# Designing a nanobody against NADH:FAD oxidoreductase

The target is NADH:FAD oxidoreductase from Burkholderia cepacia, an enzyme that uses NADH to reduce flavin.

Target sequence: MHAGEAVQQLKKAFETVASFDFRDALSKASTPVTVVATNGPFGLAGLTCSAVCSVCDRPPTVLLCINRKSYAAGIIKSNGVLSVNWLAAGQAVISQTFAGVGSVPMEERFADKGWQTIATGAPYRMDAAVSFDCTIANIVDVGSHSVIFAEVVARNHAEECTPLIYHRRQYATTRSLAE

Starting nanobody: EVQLVESGGGVVQPGGSLRLSCAASGFTSDDYSMYWYRQAAGIERELIASIYLGGIIKYVKSVKGRFTISRDNSENTMYLQMNSLRAEDTGLYYCAKQVFRRGSSGIDLRFIKTYWGQGTLVTVSS

This is the structural model for those sequences.
């Protein structure tokens, strides 16, 4: 078998998994819980997001993945700014609210004085474990979602806190394994 | 009365330059962000350049290096210098201003107000 034929056979053998199997497996992974928020000329919006990771530090960049059909997606893209707020363990209610639980109107979700701004005008959560204030650098659409690359222009963090995690369809937190 | 008025649009050849102005009147706040958006036929308004509340200036990738945003505080005017213009820069250009209210514990998000100008047309034709 020539090398070119082996590569072609491997490509033919690798179908993607069914969507159900993908989601089922993914639900068993643990993820930090975030709220992504924006404010700008197109309005105030936010959503709970678990699809966030760092990209690089020169320039300081994170990415996030959001459903293109979500109410907040168009507003985030049109405003060009966003905050990423990794929630603390005690903030499960914030996560639920921004995921749509209780059908709270968007403006009311931000009424609490714990939401503030630093540089871009995007609201950040003062007592979140970590918040990044960001400008959008690039957007790539993949299937039903947009991957948004955001450069970090300001930051805030709470003092001692444990993170809010989502695992096995439940909110959780962490404990140190050492000592 | 609070107003934003754009001017400086016109017809220009590819590679040419234009300078847009956004004159603001009736504003008294020191806490604000300012923006340039453009809208080509058949698509939504897109952000192109901004001066954010913290003083940070940003450009989207498609205009970075070609466009420069600036302001003249003495005239309450924001400018957009557009160089090396291309056909895809054709569109209606809007300025926007977002005004923030500071309270004793920071910005109160419920009192942020956004104002838009009427737009000025830029046509880059070959």
């Amino acid at each position: 078998m020539h090398a070119g034929e082996a590569v072609q056979q491997l490509k033919k053998a690798f179908e993607t998994v069914a969507s159900f199997d993908f989601r089922d497996a993914l639900s068993k992974a643990s993820t930090p819980v975030t709220v992504v928020a924006t404010n700008g000329p197109f309005g105030l919006a936010g959503l709970t997001c678990s699809a966030v990771c760092s990209v690089c530090d020169r320039p300081p960049t994170v990415l996030l993945c959001i459903n293109r059909k979500s109410y907040a997606a168009g507003i985030i893209k049109s405003n060009g700014v966003l905050s990423v707020n990794w929630l603390a363990a005690g903030q499960a209610v914030i996560s639920q609210t921004f995921a749509g639980v209780g059908s709270v109107p968007m403006e009311e979700r931000f009424a609490d004085k714990g939401w503030q701004t630093i540089a871009t005008g995007a609201p950040y959560r003062m007592d979140a474990a970590v918040s990044f204030d960001c400008t959008i650098a690039n957007i790539v659409d993949v299937g039903s979602h947009s991957v948004i690359f955001a450069e970090v222009v300001a930051r805030n963090h709470a003092e001692e806190c444990t993170p809010l995690i989502y695992h096995r369809r439940q909110y959780a937190t962490t404990r140190s394994l050492a000592e | 009365e609070v107003q934003l008025v754009e001017s400086g649009g016109g017809v220009v050849q590819p590679g040419g330059s234009l300078r847009l102005s956004c004159a603001a009147s009736g504003f008294t706040s020191d806490d604000y962000s300012m923006y340039w958006y453009r809208q080509a036929a058949g698509i939504e308004r897109e952000l192109i350049a901004s001066i954010y509340l913290g003083g940070i200036i940003k450009y989207v990738k498609s205009v970075k290096g070609r466009f420069t945003i600036s302001r003249d505080n003495s005239e309450n005017t924001m400018y957009l210098q557009m160089n090396s213009l291309r056909a895809e820069d054709t569109g209606l250009y809007y300025c926007a201003k977002q005004v923030f209210r500071r309270g004793s514990s920071g910005i109160d998000l419920r009192f942020i107000k956004t104002y838009w100008g009427q737009g000025t047309l830029v046509t880059v034709s070959s």

Numbering is sequential along each chain and follows no antibody scheme. The site includes the target's Gly40, Pro41 and Phe42 loop, a stretch from Phe110 to Pro123 that is mostly loop, and strand residues such as Val81, Thr135, Glu151 and Val153. Structures and outcomes here are all computed, so each verdict reflects a predicted interface and not a measured affinity.

In the starting model, binder residues Tyr35, Tyr37, Arg45, Ala96, Thr114 and Trp116 gather around the Pro41 loop. CDR2 lies against the strands and Ala119, while CDR3 reaches the region around Gln116. Each variant is made from, and compared with, the best design so far, called the incumbent.

1. S33N, in CDR1, probably has a negative predicted effect. Ser33 only grazes target Thr120, whereas Asn33 hydrogen-bonds to its backbone. Despite this and some gains elsewhere, binder Leu53 and Gly54 lose their backbone hydrogen bonds to target Ala119, and binder Gln98 loses its bond to target Gly40. The losses may outweigh the gains, and the starting design remains the incumbent.

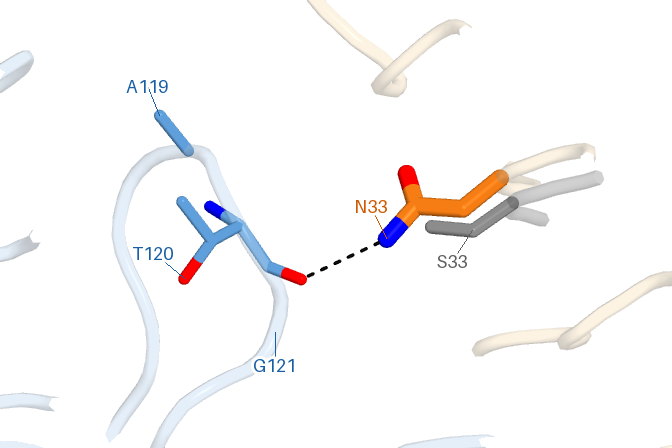
S33N is shown with target Ala119, Thr120 and Gly121, with the old side chain gray, the new one orange and target residues blue. These views use one predicted model apiece and draw its polar contacts as dashes; the text goes by what most predictions agree on, which may be fewer bonds.

2. Q98T, in CDR3, is predicted to weaken binding. Gln98 rests against target Gly40 and hydrogen-bonds to its backbone, while the shorter threonine hardly reaches Gly40 or Pro41. Binder Ala96, Ile107 and Leu109 also lose contacts. Glutamine's length plausibly helps seat CDR3 against this loop, and it is retained.

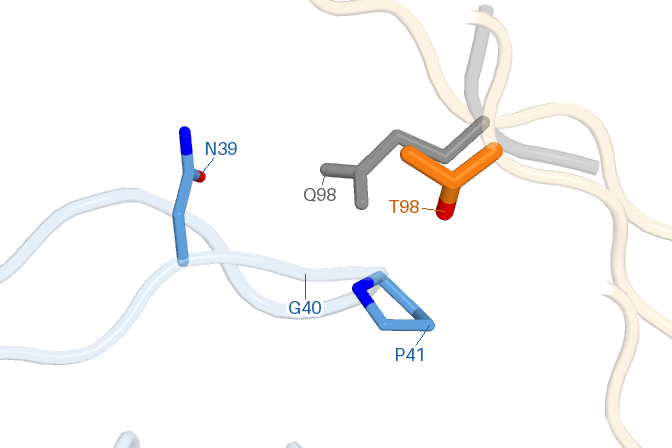
Q98T is shown beside target Asn39, Gly40 and Pro41.

3. With G54D and K58R in CDR2 and I107N in CDR3, computed binding goes down sharply. In the incumbent, the backbones of Gly54 and Ile107 hydrogen-bond to target Ala119 and Gln116, respectively, and Lys58 lies against target Thr135 while forming a salt bridge with Glu151. The variant cannot be placed reliably on the target and is dropped, with no way to assign blame among its substitutions.

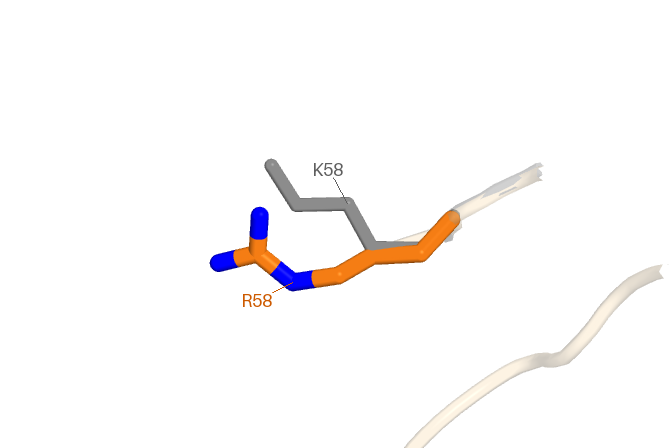
K58R is shown with the old binder laid onto the new pose and no target residue near enough to draw.

4. Y52H in CDR2, combined with A96L and G106R in CDR3, is strongly disfavored by the calculation. Tyr52 originally packs against target Val81, Thr120 and Thr135, Ala96 sits against target Pro41, and Gly106 skims target Gln116. No dependable pose emerges for the variant. A smaller, more polar ring at 52 or crowding at 96 could be responsible, but neither is tested alone here.

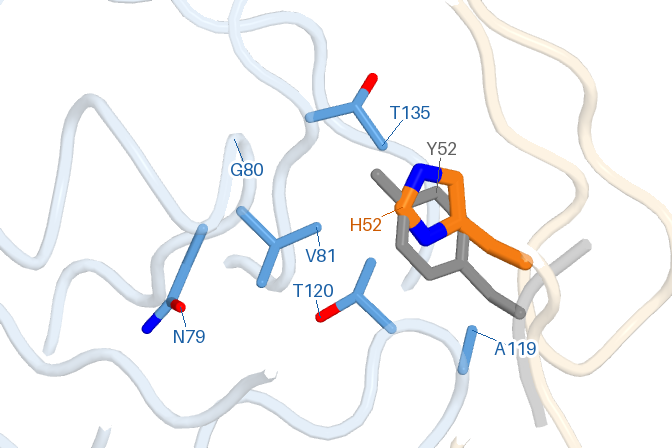
Y52H is shown among target Asn79, Gly80, Val81, Ala119, Thr120 and Thr135.

5. I107T, in CDR3, is expected to reduce affinity greatly. Ile107 hydrogen-bonds to target Gln116 through its backbone, which threonine could also do, yet the variant has no well-defined placement. The contacts do not explain this. One possibility is that the hydrophobic side chain supports the shape of CDR3.

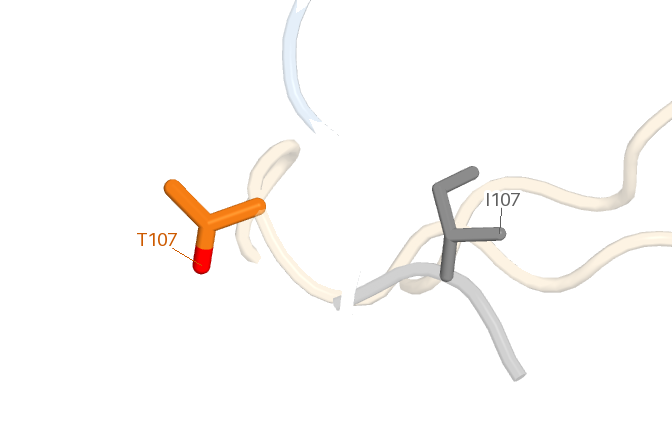
I107T is shown with the old binder superimposed on the new pose, without any target residue in drawing range.

6. T114I, in CDR3, leaves computed binding essentially unchanged. Thr114 contacts target Pro41, and isoleucine extends that packing to Gly40. Meanwhile, binder Gln98 loses its hydrogen bond to Gly40, binder Leu109 leaves target Trp115, and binder Arg110 approaches the like charge of target Lys113. These changes appear to cancel, and threonine stays.

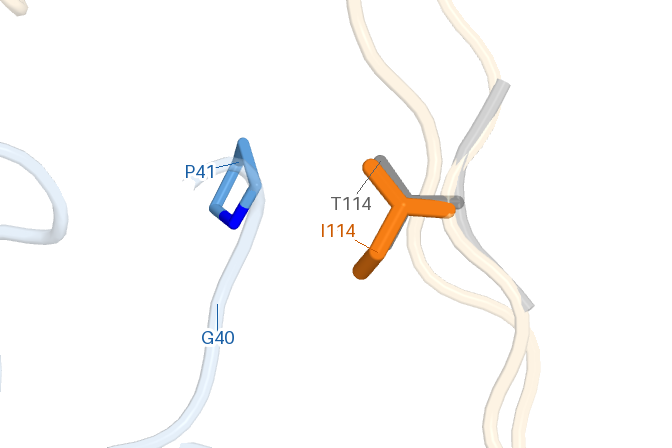
T114I is shown next to target Gly40 and Pro41.

7. For R110Y, in CDR3, the predicted effect is strongly negative. Arg110 lies against target Ala111, but with tyrosine the model finds no convincing arrangement of the complex. Trading a flexible, charged chain for a rigid ring may disturb the loop, although the original contact hardly accounts for so large an effect.

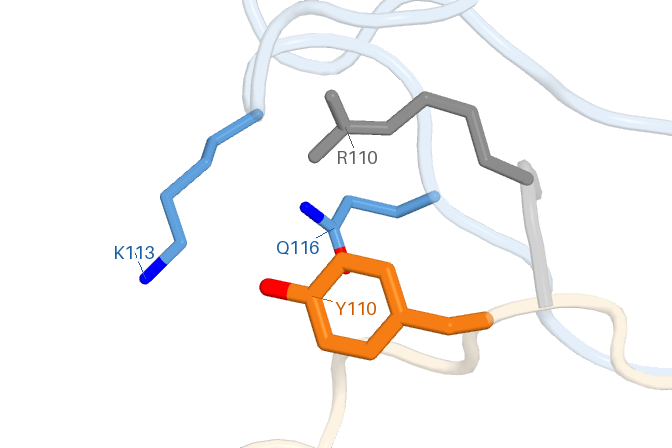
R110Y is shown with target Lys113 and Gln116, the old binder laid onto the new pose.

8. A96R, at the base of CDR3, is predicted to weaken binding severely. Alanine's methyl group packs against target Pro41, whereas arginine hydrogen-bonds to the proline's backbone. Binder Tyr37 loses its packing with target Pro41 and Phe42 and its hydrogen bond to Ser78, while binder Leu47 and Tyr52 now meet Pro41. This suggests that the bulky arginine displaces the target loop from its aromatic cradle.

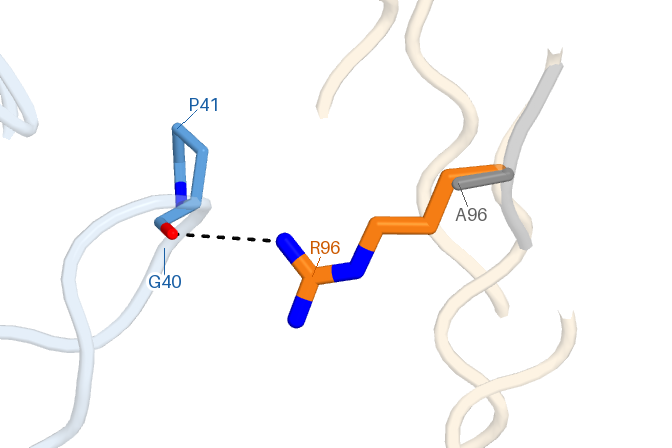
A96R is shown with target Gly40 and Pro41, the old binder overlaid on the new pose.

9. D30S and S33T in CDR1, together with L53R in CDR2, send computed binding far down. Beforehand, Asp30 has no consistent target contact, Ser33 brushes target Thr120, and Leu53 pairs backbone to backbone with target Ala119. The variant's pose is too uncertain to interpret, so the cause is unresolved and the starting design is still the incumbent.

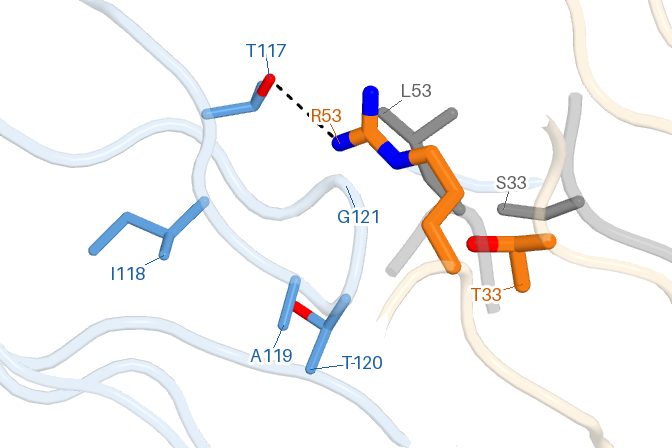
L53R and S33T are shown along target Thr117, Ile118, Ala119, Thr120 and Gly121.

10. G106W, in CDR3, is about neutral in the calculation. Glycine scarcely meets target Gln116, while tryptophan lies against target Lys113. Other contacts appear, including a hydrogen bond from binder Arg102 to Gln116, but binder Ile107 loses its bond to Gln116 and binder Leu109 leaves target Phe110. There seems to be room for a large ring without net benefit, and it is not carried forward.

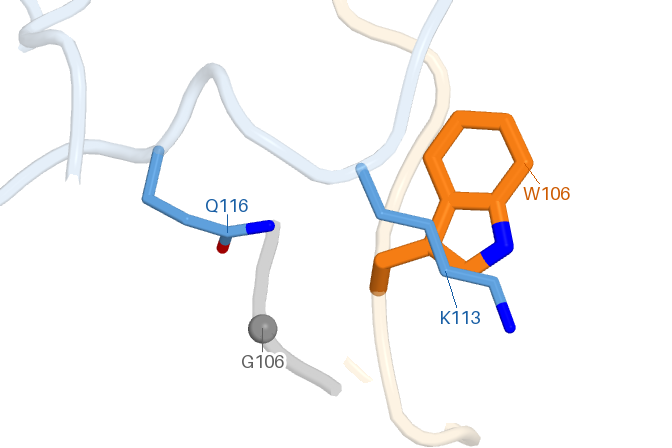
G106W is shown near target Lys113 and Gln116.

11. S33N in CDR1, L53I in CDR2 and G103D in CDR3 are together slightly favored by the calculation. Asn33 again hydrogen-bonds to the backbone of target Thr120. Asp103 forms a salt bridge with target Lys113, where glycine had no lasting contact. Ile53 only grazes target Ala119, and the backbone bonds from binder positions 53 and 54 disappear, as do the Gln98 hydrogen bond and the packing of binder Ile56 against target Val153. Since S33N alone is probably unfavorable, the new charge pair is a plausible source of the gain, but no variant isolates it. All three substitutions enter the new incumbent.

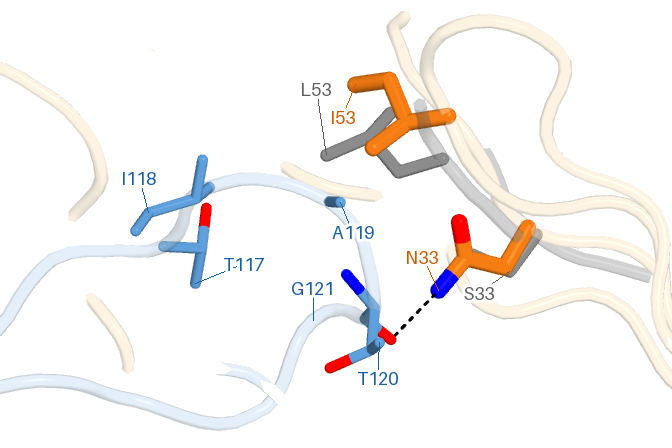
S33N and L53I are shown beside the target segment from Thr117 to Gly121.

12. R102K, in CDR3, is expected to enhance affinity. Both side chains are positively charged, and neither holds a persistent contact with the target. Binder Ile56, over in CDR2, regains its packing against target Val153. The effect is presumably indirect, as local contacts do not explain it. Lys102 joins the incumbent.

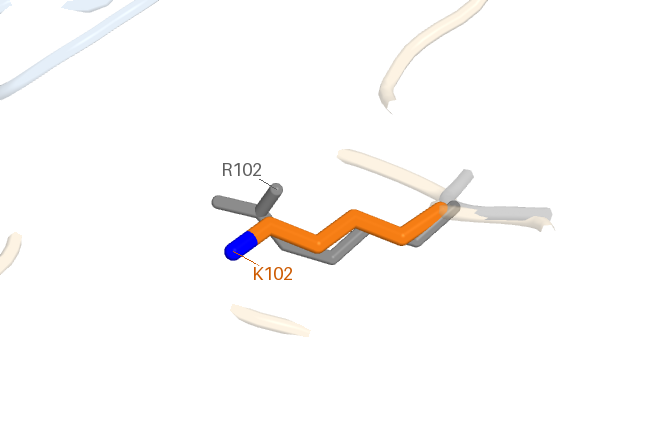
R102K is shown with no target residue close enough to draw.

13. Y52T, in CDR2, has a large negative predicted effect. Tyrosine spans target Val81, Thr120 and Thr135, and with threonine no reliable pose remains. A short, branched side chain probably cannot cover the surface that the ring does. This single substitution also makes Y52H a more credible contributor to the loss in variant 4. Tyr52 is kept.

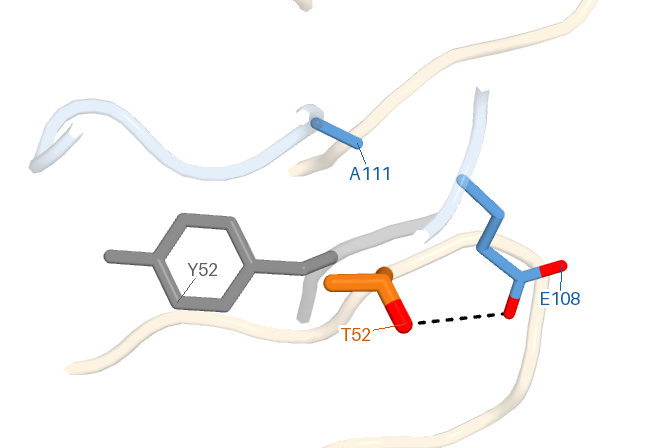
Y52T is shown with target Glu108 and Ala111, the old binder laid onto the new pose.

14. With I56F, in CDR2, computed binding goes up slightly. Isoleucine contacts target Val153, and phenylalanine reaches both Val153 and Thr135. Binder Lys58 gains a hydrogen bond to Thr135, and binder Ala96 settles against target Pro41. The broad ring likely covers the methyl groups of these strand residues more fully, and this variant becomes the incumbent.

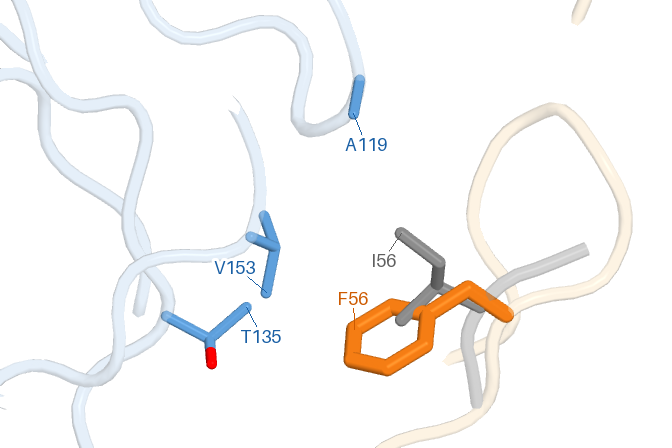
I56F is shown with target Ala119, Thr135 and Val153.

The best design overall carries S33N, L53I, I56F, R102K and G103D. It is predicted to bind far better than the starting nanobody, and its interface is modelled with confidence.

Final nanobody: EVQLVESGGGVVQPGGSLRLSCAASGFTSDDYNMYWYRQAAGIERELIASIYIGGFIKYVKSVKGRFTISRDNSENTMYLQMNSLRAEDTGLYYCAKQVFRKDSSGIDLRFIKTYWGQGTLVTVSS

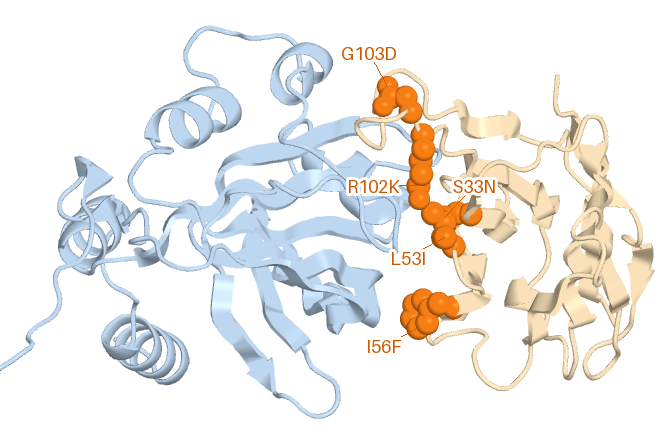
The whole final complex is shown with the target pale blue, the binder pale orange and side chains that differ from the start as orange spheres.

Against this target, the predictions favor a largely aromatic cradle for Pro41 and Phe42, built around binder Tyr35, Tyr37 and Trp116, with a small residue at 96 and glutamine's reach at 98. Over the target strands, they favor binder Tyr52, a broad hydrophobic side chain such as Phe56, and keeping Lys58 opposite target Glu151. In CDR3, they favor retaining Ile107 and Arg110 and placing lysine at 102. Binder Asp103, facing target Lys113, is supported only in combination with Asn33 and Ile53.

The calculations argue against a short side chain at binder position 52, arginine at 96, threonine at 98 or 107, and tyrosine at 110. Extra bulk at 106 or 114 is tolerated without predicted benefit. A new hydrogen bond or packing contact should always be weighed against what the rest of the interface gives up.